# Recognition of Chromobox Protein 3-like by a Nanobody

The target was Chromobox protein 3-like from Aphis.

Target sequence: MGNRKKYIFDPHKDPFINGYKCGLRPRAILAVVKIRGSRYCIMKWKGTEDASFVKYTFARDKFPVIVIKFYEQLAIQLQRE

Starting nanobody, numbered sequentially: QVQLVETGGGLVQAGGSLRLSCVASGGSSIISRTGWFRQAPGKERDFVAGILYDIGFKYYQDSVKGRFTISRDNAKNTVYLQMNSLKPEDTAVYYCKALVVSSGGGIYLSNVWGRGTLVTVSS

Predicted complex (target, then binder):
Amino acid sequence: MGNRKKYIFDPHKDPFINGYKCGLRPRAILAVVKIRGSRYCIMKWKGTEDASFVKYTFARDKFPVIVIKFYEQLAIQLQRE
Amino acid sequence: QVQLVETGGGLVQAGGSLRLSCVASGGSSIISRTGWFRQAPGKERDFVAGILYDIGFKYYQDSVKGRFTISRDNAKNTVYLQMNSLKPEDTAVYYCKALVVSSGGGIYLSNVWGRGTLVTVSS
């Protein structure tokens, strides 16, 4: 069994740390980017000002409402550009 | 810090073509999307075309659809705007804008603008 205490949320040391696995809950997606062929969400987490990269597929499967809200807001923004 | 530089502007006759380039340089940067905007004398800056980097989705202002094409060369960190069937009303300073993700000292998003390139379409 892994030691859950080693999952301290420190995205300054590891920008790919998954806040959900550190016991945090998602607040919102700021953007989606492609890194080395894979899609990542830039996830803001409740209880901190810091964000981290989370694989898009993880976010889609685990937090579908957060993903839907992001794309709804993106569609509005692109229409107003 | 990411910097954007537009090139390819100039004087062209109506019906002609130009290709604008937006070259991104500086730093270790991730760009989420890039767009082209234009500002004619005495008018507000208007959207022209954009591209989302993660899925390659391209979108255009109605007045340029079918005439202008946005494209990206990831290897050169360059976004292009191919402008065909140019009209005098396309005369403007063209700017590129990128939504940039910075990771120094945390993850931050910022909008970066180029300095612009002048396109003049004579009748």
């Amino acid at each position: 069994m892994g030691n859950r205490k080693k999952y301290i949320f420190d995205p300054h040391k590891d920008p790919f740390i998954n806040g959900y696995k550190c016991g945090l809950r998602p607040r919102a997606i700021l953007a989606v980017v492609k890194i080395r062929g894979s899609r990542y969400c830039i996830m803001k987490w409740k209880g901190t000002e810091d964000a981290s990269f989370v694989k898009y597929t993880f976010a889609r499967d685990k937090f579908p409402v957060i993903v839907i809200k992001f794309y709804e807001q993106l569609a509005i923004q692109l229409q107003r550009e | 810090q990411v910097q954007l530089v537009e090139t390819g502007g100039g004087l062209v006759q109506a019906g002609g073509s130009l290709r604008l380039s937006c070259v991104a340089s500086g730093g270790s940067s991730i760009i989420s999307r890039t767009g082209w905007f234009r500002q004619a004398p005495g008018k507000e800056r208007d959207f022209v075309a954009g591209i989302l980097y993660d899925i390659g989705f391209k979108y255009y202002q109605d007045s340029v659809k079918g005439r202008f094409t946005i494209s990206r060369d990831n290897a050169k960190n360059t976004v292009y705007l191919q402008m065909n069937s140019l009209k005098p009303e396309d005369t403007a300073v063209y700017y590129c804008k990128a939504l940039v993700v910075s990771s120094g000292g945390g993850i931050y998003l910022s909008n970066v603008w180029g300095r612009g390139t002048l396109v003049t379409v004579s009748s």

Every structure and every effect on binding described here was computed by a predictive model, and none was measured.

## CDR2 and CDR3 against the target's strands

The first design, D54R/I55M/G105A, was predicted to bind far more weakly than the starting nanobody. In CDR2, D54 had lain against target V32 and V33, made a backbone hydrogen bond with K34 and formed a salt bridge with R39, which binder I55 also touched. The variant had no reliable binding pose. Repulsion between two arginines was a plausible cause, although the substitutions were not tested separately.

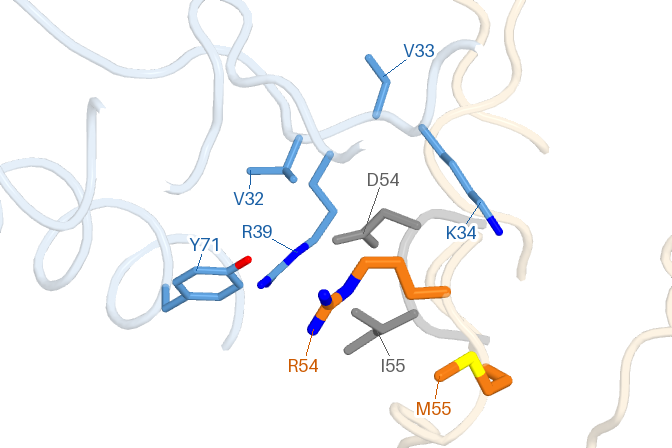
D54R and I55M near target V32, K34 and R39, with old side chains in gray, new ones in orange and target residues in blue. Dashes in these pictures mark polar contacts in a single prediction; the description keeps to bonds found in a majority of the models.

V100I/V101I/G105W, in CDR3, reduced predicted binding. I101 kept the valine's contacts with target I42 and F53 and added V33, while position 100 stayed out of contact. W105 only grazed target H12, losing the glycine's backbone hydrogen bond. The added packing apparently did not offset the cost of the combination.

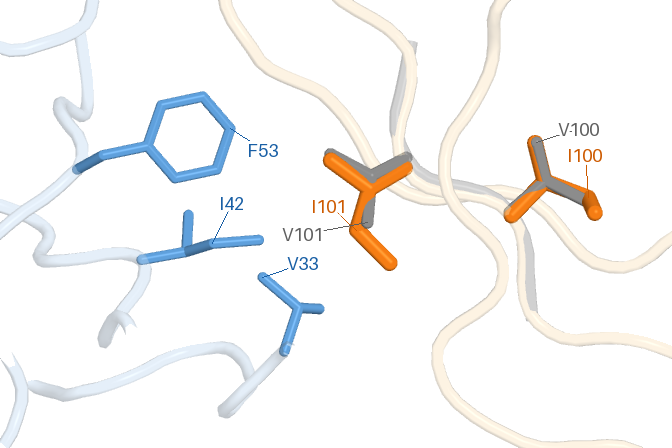
V101I and V100I with target V33, I42 and F53.

## CDR1 and the end of the target's helix

Predicted binding was essentially unchanged by R33K/G105K/L109V, which was not carried forward. In CDR1, R33 had a hydrogen bond to target Q77 and a salt bridge with E81, whereas lysine scarcely reached Q77. K105 lost the bond to target H12, V109 kept target L30 but not I42, and binder L52 left target L78. The contacts did not explain why these losses cost so little.

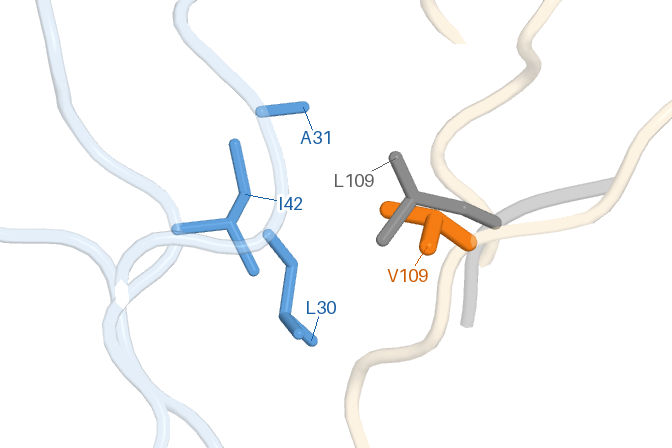
L109V with target L30, A31 and I42.

R33I alone was predicted to be severely damaging. Isoleucine made no lasting contact and the pose shifted, so that, despite some new packing, binder D54 lost target V33 and its backbone bond with K34. The contrast with lysine suggested that a long, positively charged side chain suited this position better than a branched, nonpolar one.

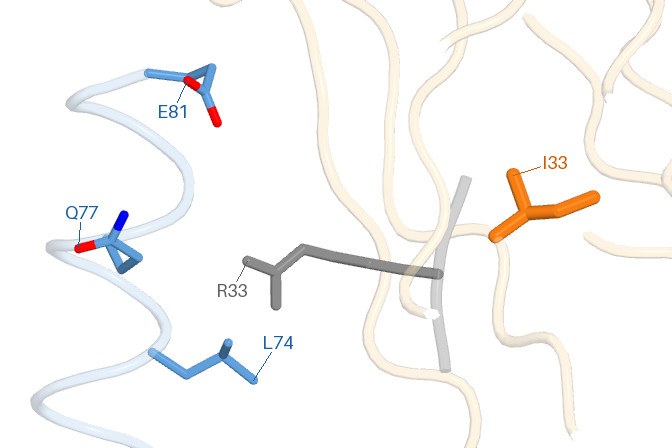
R33I with target L74, Q77 and E81.

The design R33Q/D54Y/I107H was also predicted to bind much worse, and could not be placed with confidence. It removed the charged partners of target E81 and R39. It also put a polar ring in CDR3 where I107 had nestled among target P15, I42, A51, S52 and F53. Any of these changes could have contributed.

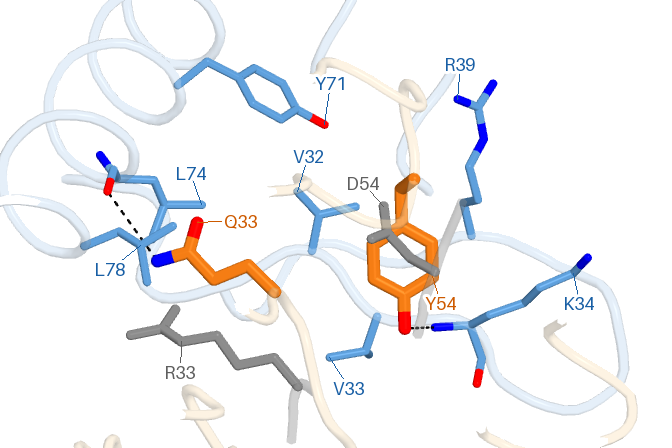
D54Y and R33Q with target V32, R39, Y71 and L78.

## The hydrophobic strand surface and its borders

With S103V, predicted binding improved, and this design became the parent sequence. The CDR3 serine had made no persistent contact, but valine packed against target P15 and F53, probably extending the hydrophobic patch covered by binder V101 and I107. Elsewhere, binder R33 gained target L78, while binder F47 and I107 lost target E81 and A51, respectively.

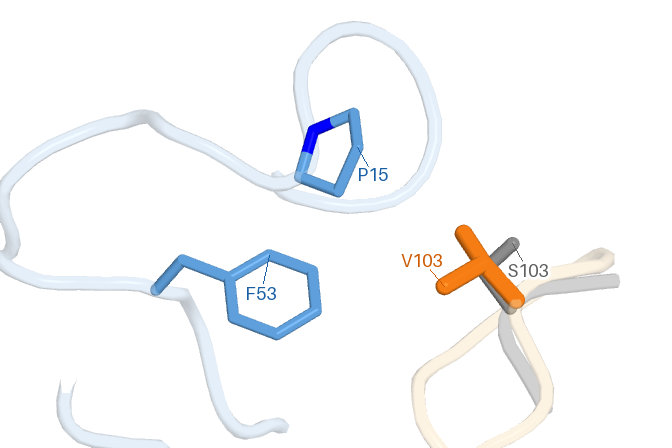
S103V with target P15 and F53.

The CDR1 variant S32L was predicted to bind more weakly than this parent. Leucine exchanged the serine's hydrogen bond to the backbone of target V32 for packing on A31 and V33. Contacts appeared at target L78 and E81, but binder D54 lost its bond to target K34, and binder I55 left target R39. The larger side chain may have displaced CDR2.

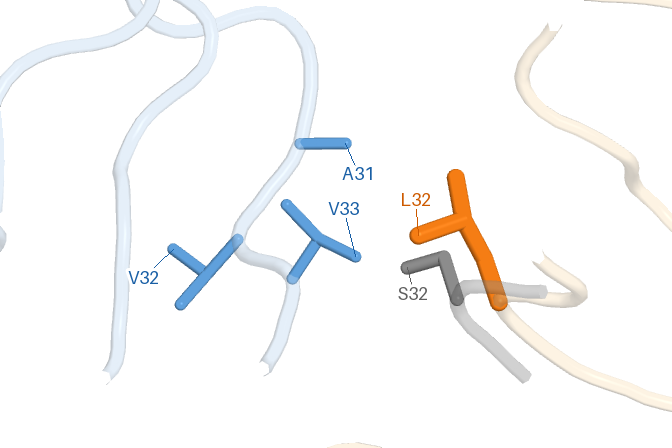
S32L with target A31, V32 and V33.

Y108T/L109V/S110G was predicted to be advantageous and joined S103V in the parent sequence. V109 touched target L30 and I42, just as leucine had, and its two CDR3 neighbors made no steady contact before or after. The contacts therefore left the gain unexplained.

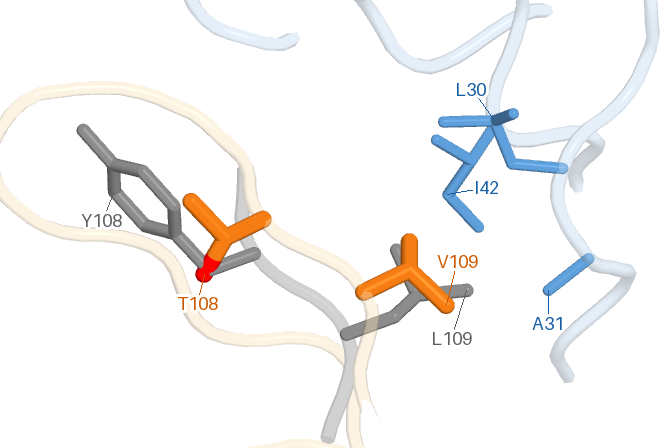
L109V and Y108T with target L30, A31 and I42.

S32L/D54F/I107L sharply reduced predicted binding and gave no dependable pose. It removed both the hydroxyl that bonded to target V32 and the carboxylate that paired with target R39, while reshaping the side chain over target F53. Losing both polar anchors may have been too much.

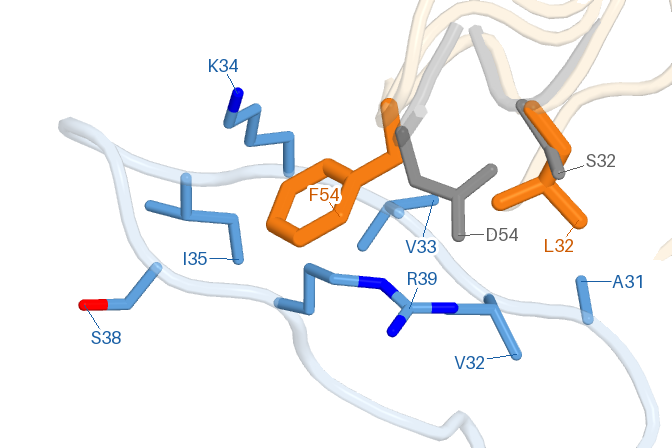
D54F and S32L laid onto the parent's pose, with target V32, V33 and R39.

S102T was predicted to be tolerated, but offered no gain and was not kept. Neither serine nor threonine engaged the target steadily from this CDR3 position, so the extra methyl group presumably had nothing to cover.

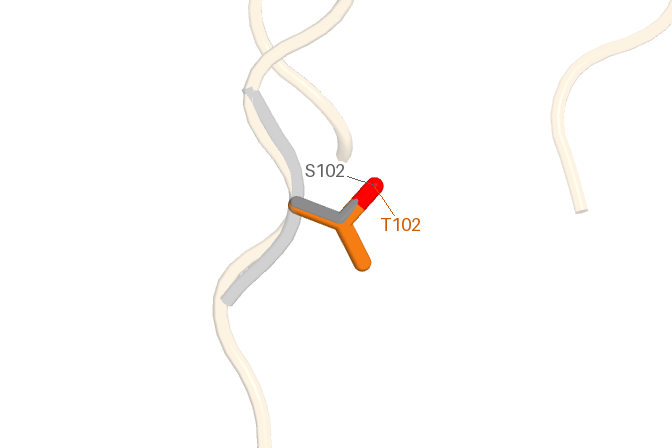
S102T, with no target residue near enough to be drawn.

Y59W/I107W/V109F was predicted to be highly damaging. In the parent sequence, Y59 of CDR2 rested on target L78, I107 occupied the patch around target F53, and V109 met target L30 and I42. Enlarging all three left no credible pose, which suggested crowding at one or more of these sites.

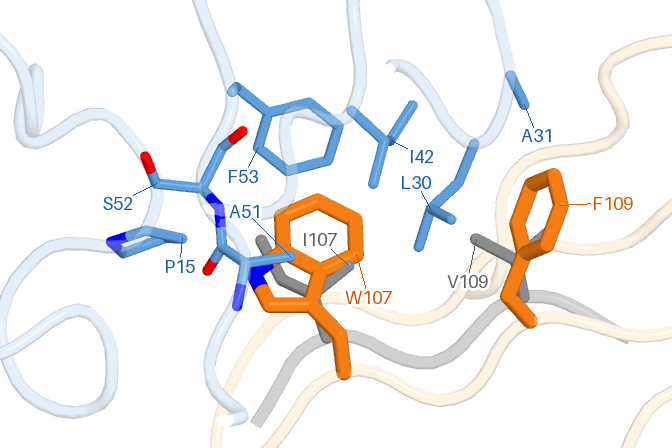
I107W and V109F laid onto the parent's pose, with target P15, L30, I42 and F53.

I55N left predicted binding about the same and was not adopted. The CDR2 isoleucine had packed against target R39, whereas asparagine only brushed R39 and Y71, and binder D54 also lost its packing on R39. In possible compensation, framework F47 reached target L78 and Q79, and binder K97 bonded to the backbone of target R80.

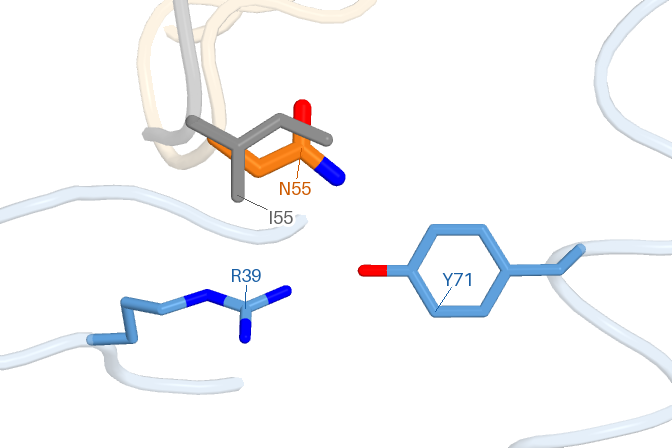
I55N with target R39 and Y71.

On its own, I107L made no appreciable difference to predicted binding, and the parent sequence stood. Leucine gave up target P15 but retained I42, A51, S52 and F53. This largely nonpolar patch seemed to accept either branching pattern in a side chain of the same size.

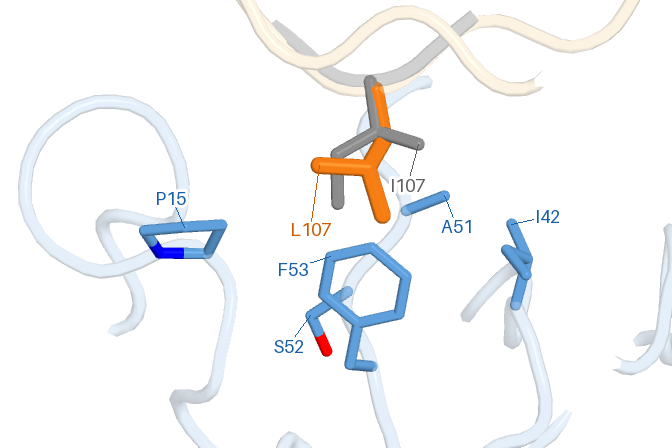
I107L with target P15, I42, A51, S52 and F53.

The neighboring substitution G106S was likewise predicted to be neutral and was not retained. Serine packed against target H12, which glycine had hardly reached, but binder I107 lost target I42. The two changes may have cancelled.

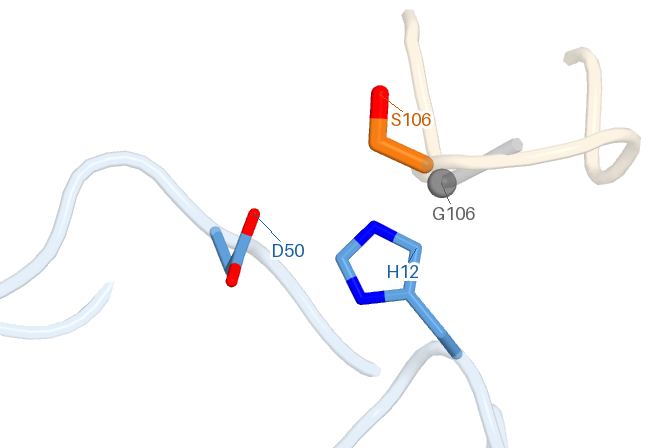
G106S with target H12 and D50.

When S32L was repeated in the current parent sequence, predicted binding was greatly reduced. Leucine again forfeited the hydrogen bond to target V32, this time packing only on V33. Binder L52 gained target L78, but binder D54 lost its packing on target V32 and R39, and framework F37 left target E81. Both single substitutions thus hinted that bulk here unsettled CDR2.

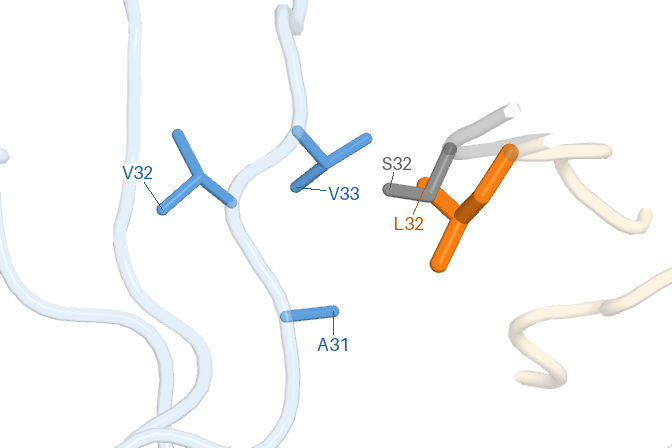
S32L beside target A31, V32 and V33.

## CDR2 and the face of the target's helix

The CDR2 design D54F/I55N/F57A was predicted to bind far worse. F54 lay against Y71 and L74 of the target's helix, abandoning the aspartate's contacts with V32 and V33 and its salt bridge with R39. Neither N55 nor A57 held a contact. Since I55N alone had been tolerated and F57 had not engaged the target, loss of the aspartate was the likeliest cause.

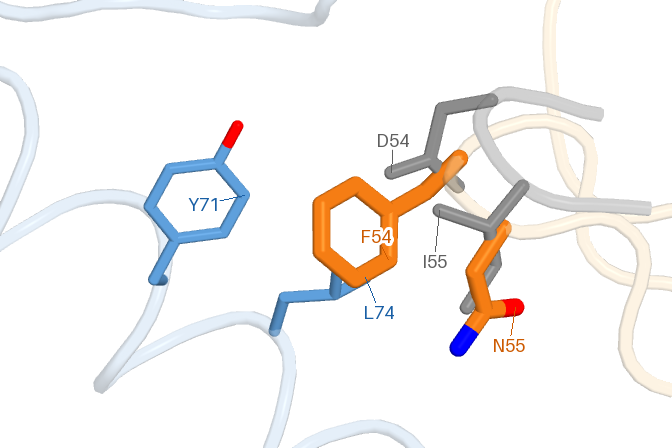
D54F and I55N with target Y71 and L74, the parent laid onto the variant's pose.

With L52W/L99Y/I107L, the nanobody was predicted to bind more tightly, and all three substitutions entered the parent sequence. In CDR2, L52 had only skimmed target L74. Tryptophan spanned strand residue A31 and helix residues F70, L74, Q77 and L78 of the target, and hydrogen-bonded to the L74 backbone. In CDR3, Y99 turned a glancing contact with target A31 into packing, and L107 kept target I42, S52 and F53.

Framework F37 and R45 gained contacts along target Q79 to E81, although binder S32 lost its hydrogen bond and binder D54 and I55 no longer packed on target R39. As I107L alone had been neutral, the gain probably came from one or both new aromatic rings, whose broad faces suit such a nonpolar surface.

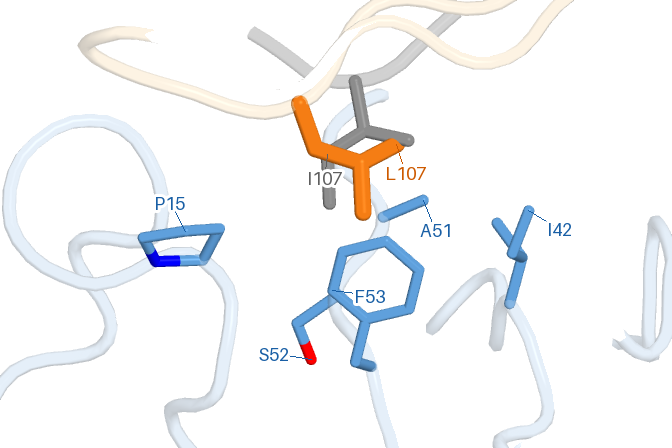
I107L among target P15, I42, S52 and F53.

R33Y/Y59A/G106Y greatly reduced predicted binding, and no pose could be assigned with confidence. It replaced the arginine lying on target L78, removed the ring covering target A75 and Q79, and added bulk beside target P11 and H12. Their separate effects could not be resolved.

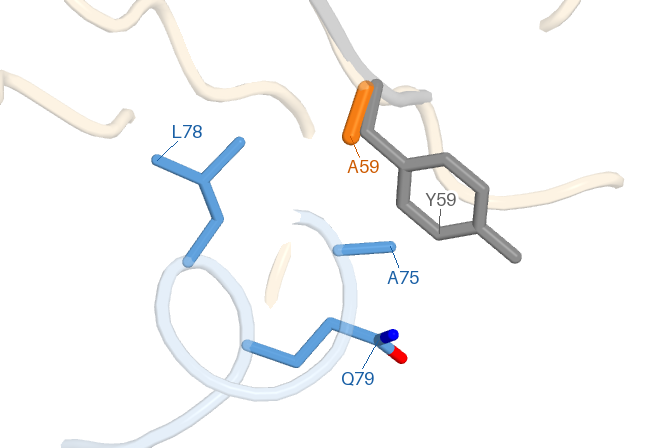
Y59A laid onto the parent's pose, with target A75, L78 and Q79.

## The interface as a whole

The best design carried L52W/L99Y/S103V/I107L/Y108T/L109V/S110G. It was predicted to bind far better than the starting nanobody, with a confidently modelled interface.

Its sequence: QVQLVETGGGLVQAGGSLRLSCVASGGSSIISRTGWFRQAPGKERDFVAGIWYDIGFKYYQDSVKGRFTISRDNAKNTVYLQMNSLKPEDTAVYYCKAYVVSVGGGLTVGNVWGRGTLVTVSS

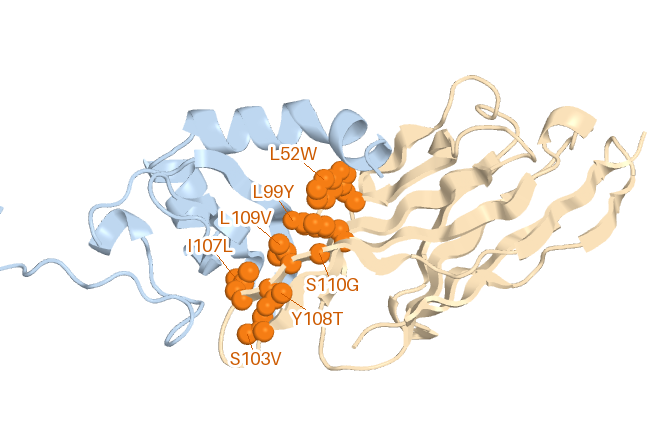
The whole complex, with the target in pale blue, the binder in pale orange and side chains that differ from the start as orange spheres.

The predictions favored covering two hydrophobic surfaces. On the patch formed by target P15, I42 and F53, they favored medium-sized aliphatic side chains in CDR3: valine at 101, 103 and 109, and leucine or isoleucine at 107. S103V was the only gain traced to a single substitution. On the helix and adjacent target A31, they favored aromatic rings, with binder W52 and Y99 introduced together and F47, F57 and Y59 lining the helix.

Around these surfaces, the predictions favored keeping binder D54 opposite target R39, a long cationic residue at binder position 33, and serine at 32. The serine's small size may have mattered more than its hydrogen bond, which the best design lacked. They disfavored leucine at 32, isoleucine at 33, and every design that replaced D54 or put an aromatic ring at 107, although those last two kinds of change were seen only alongside other substitutions.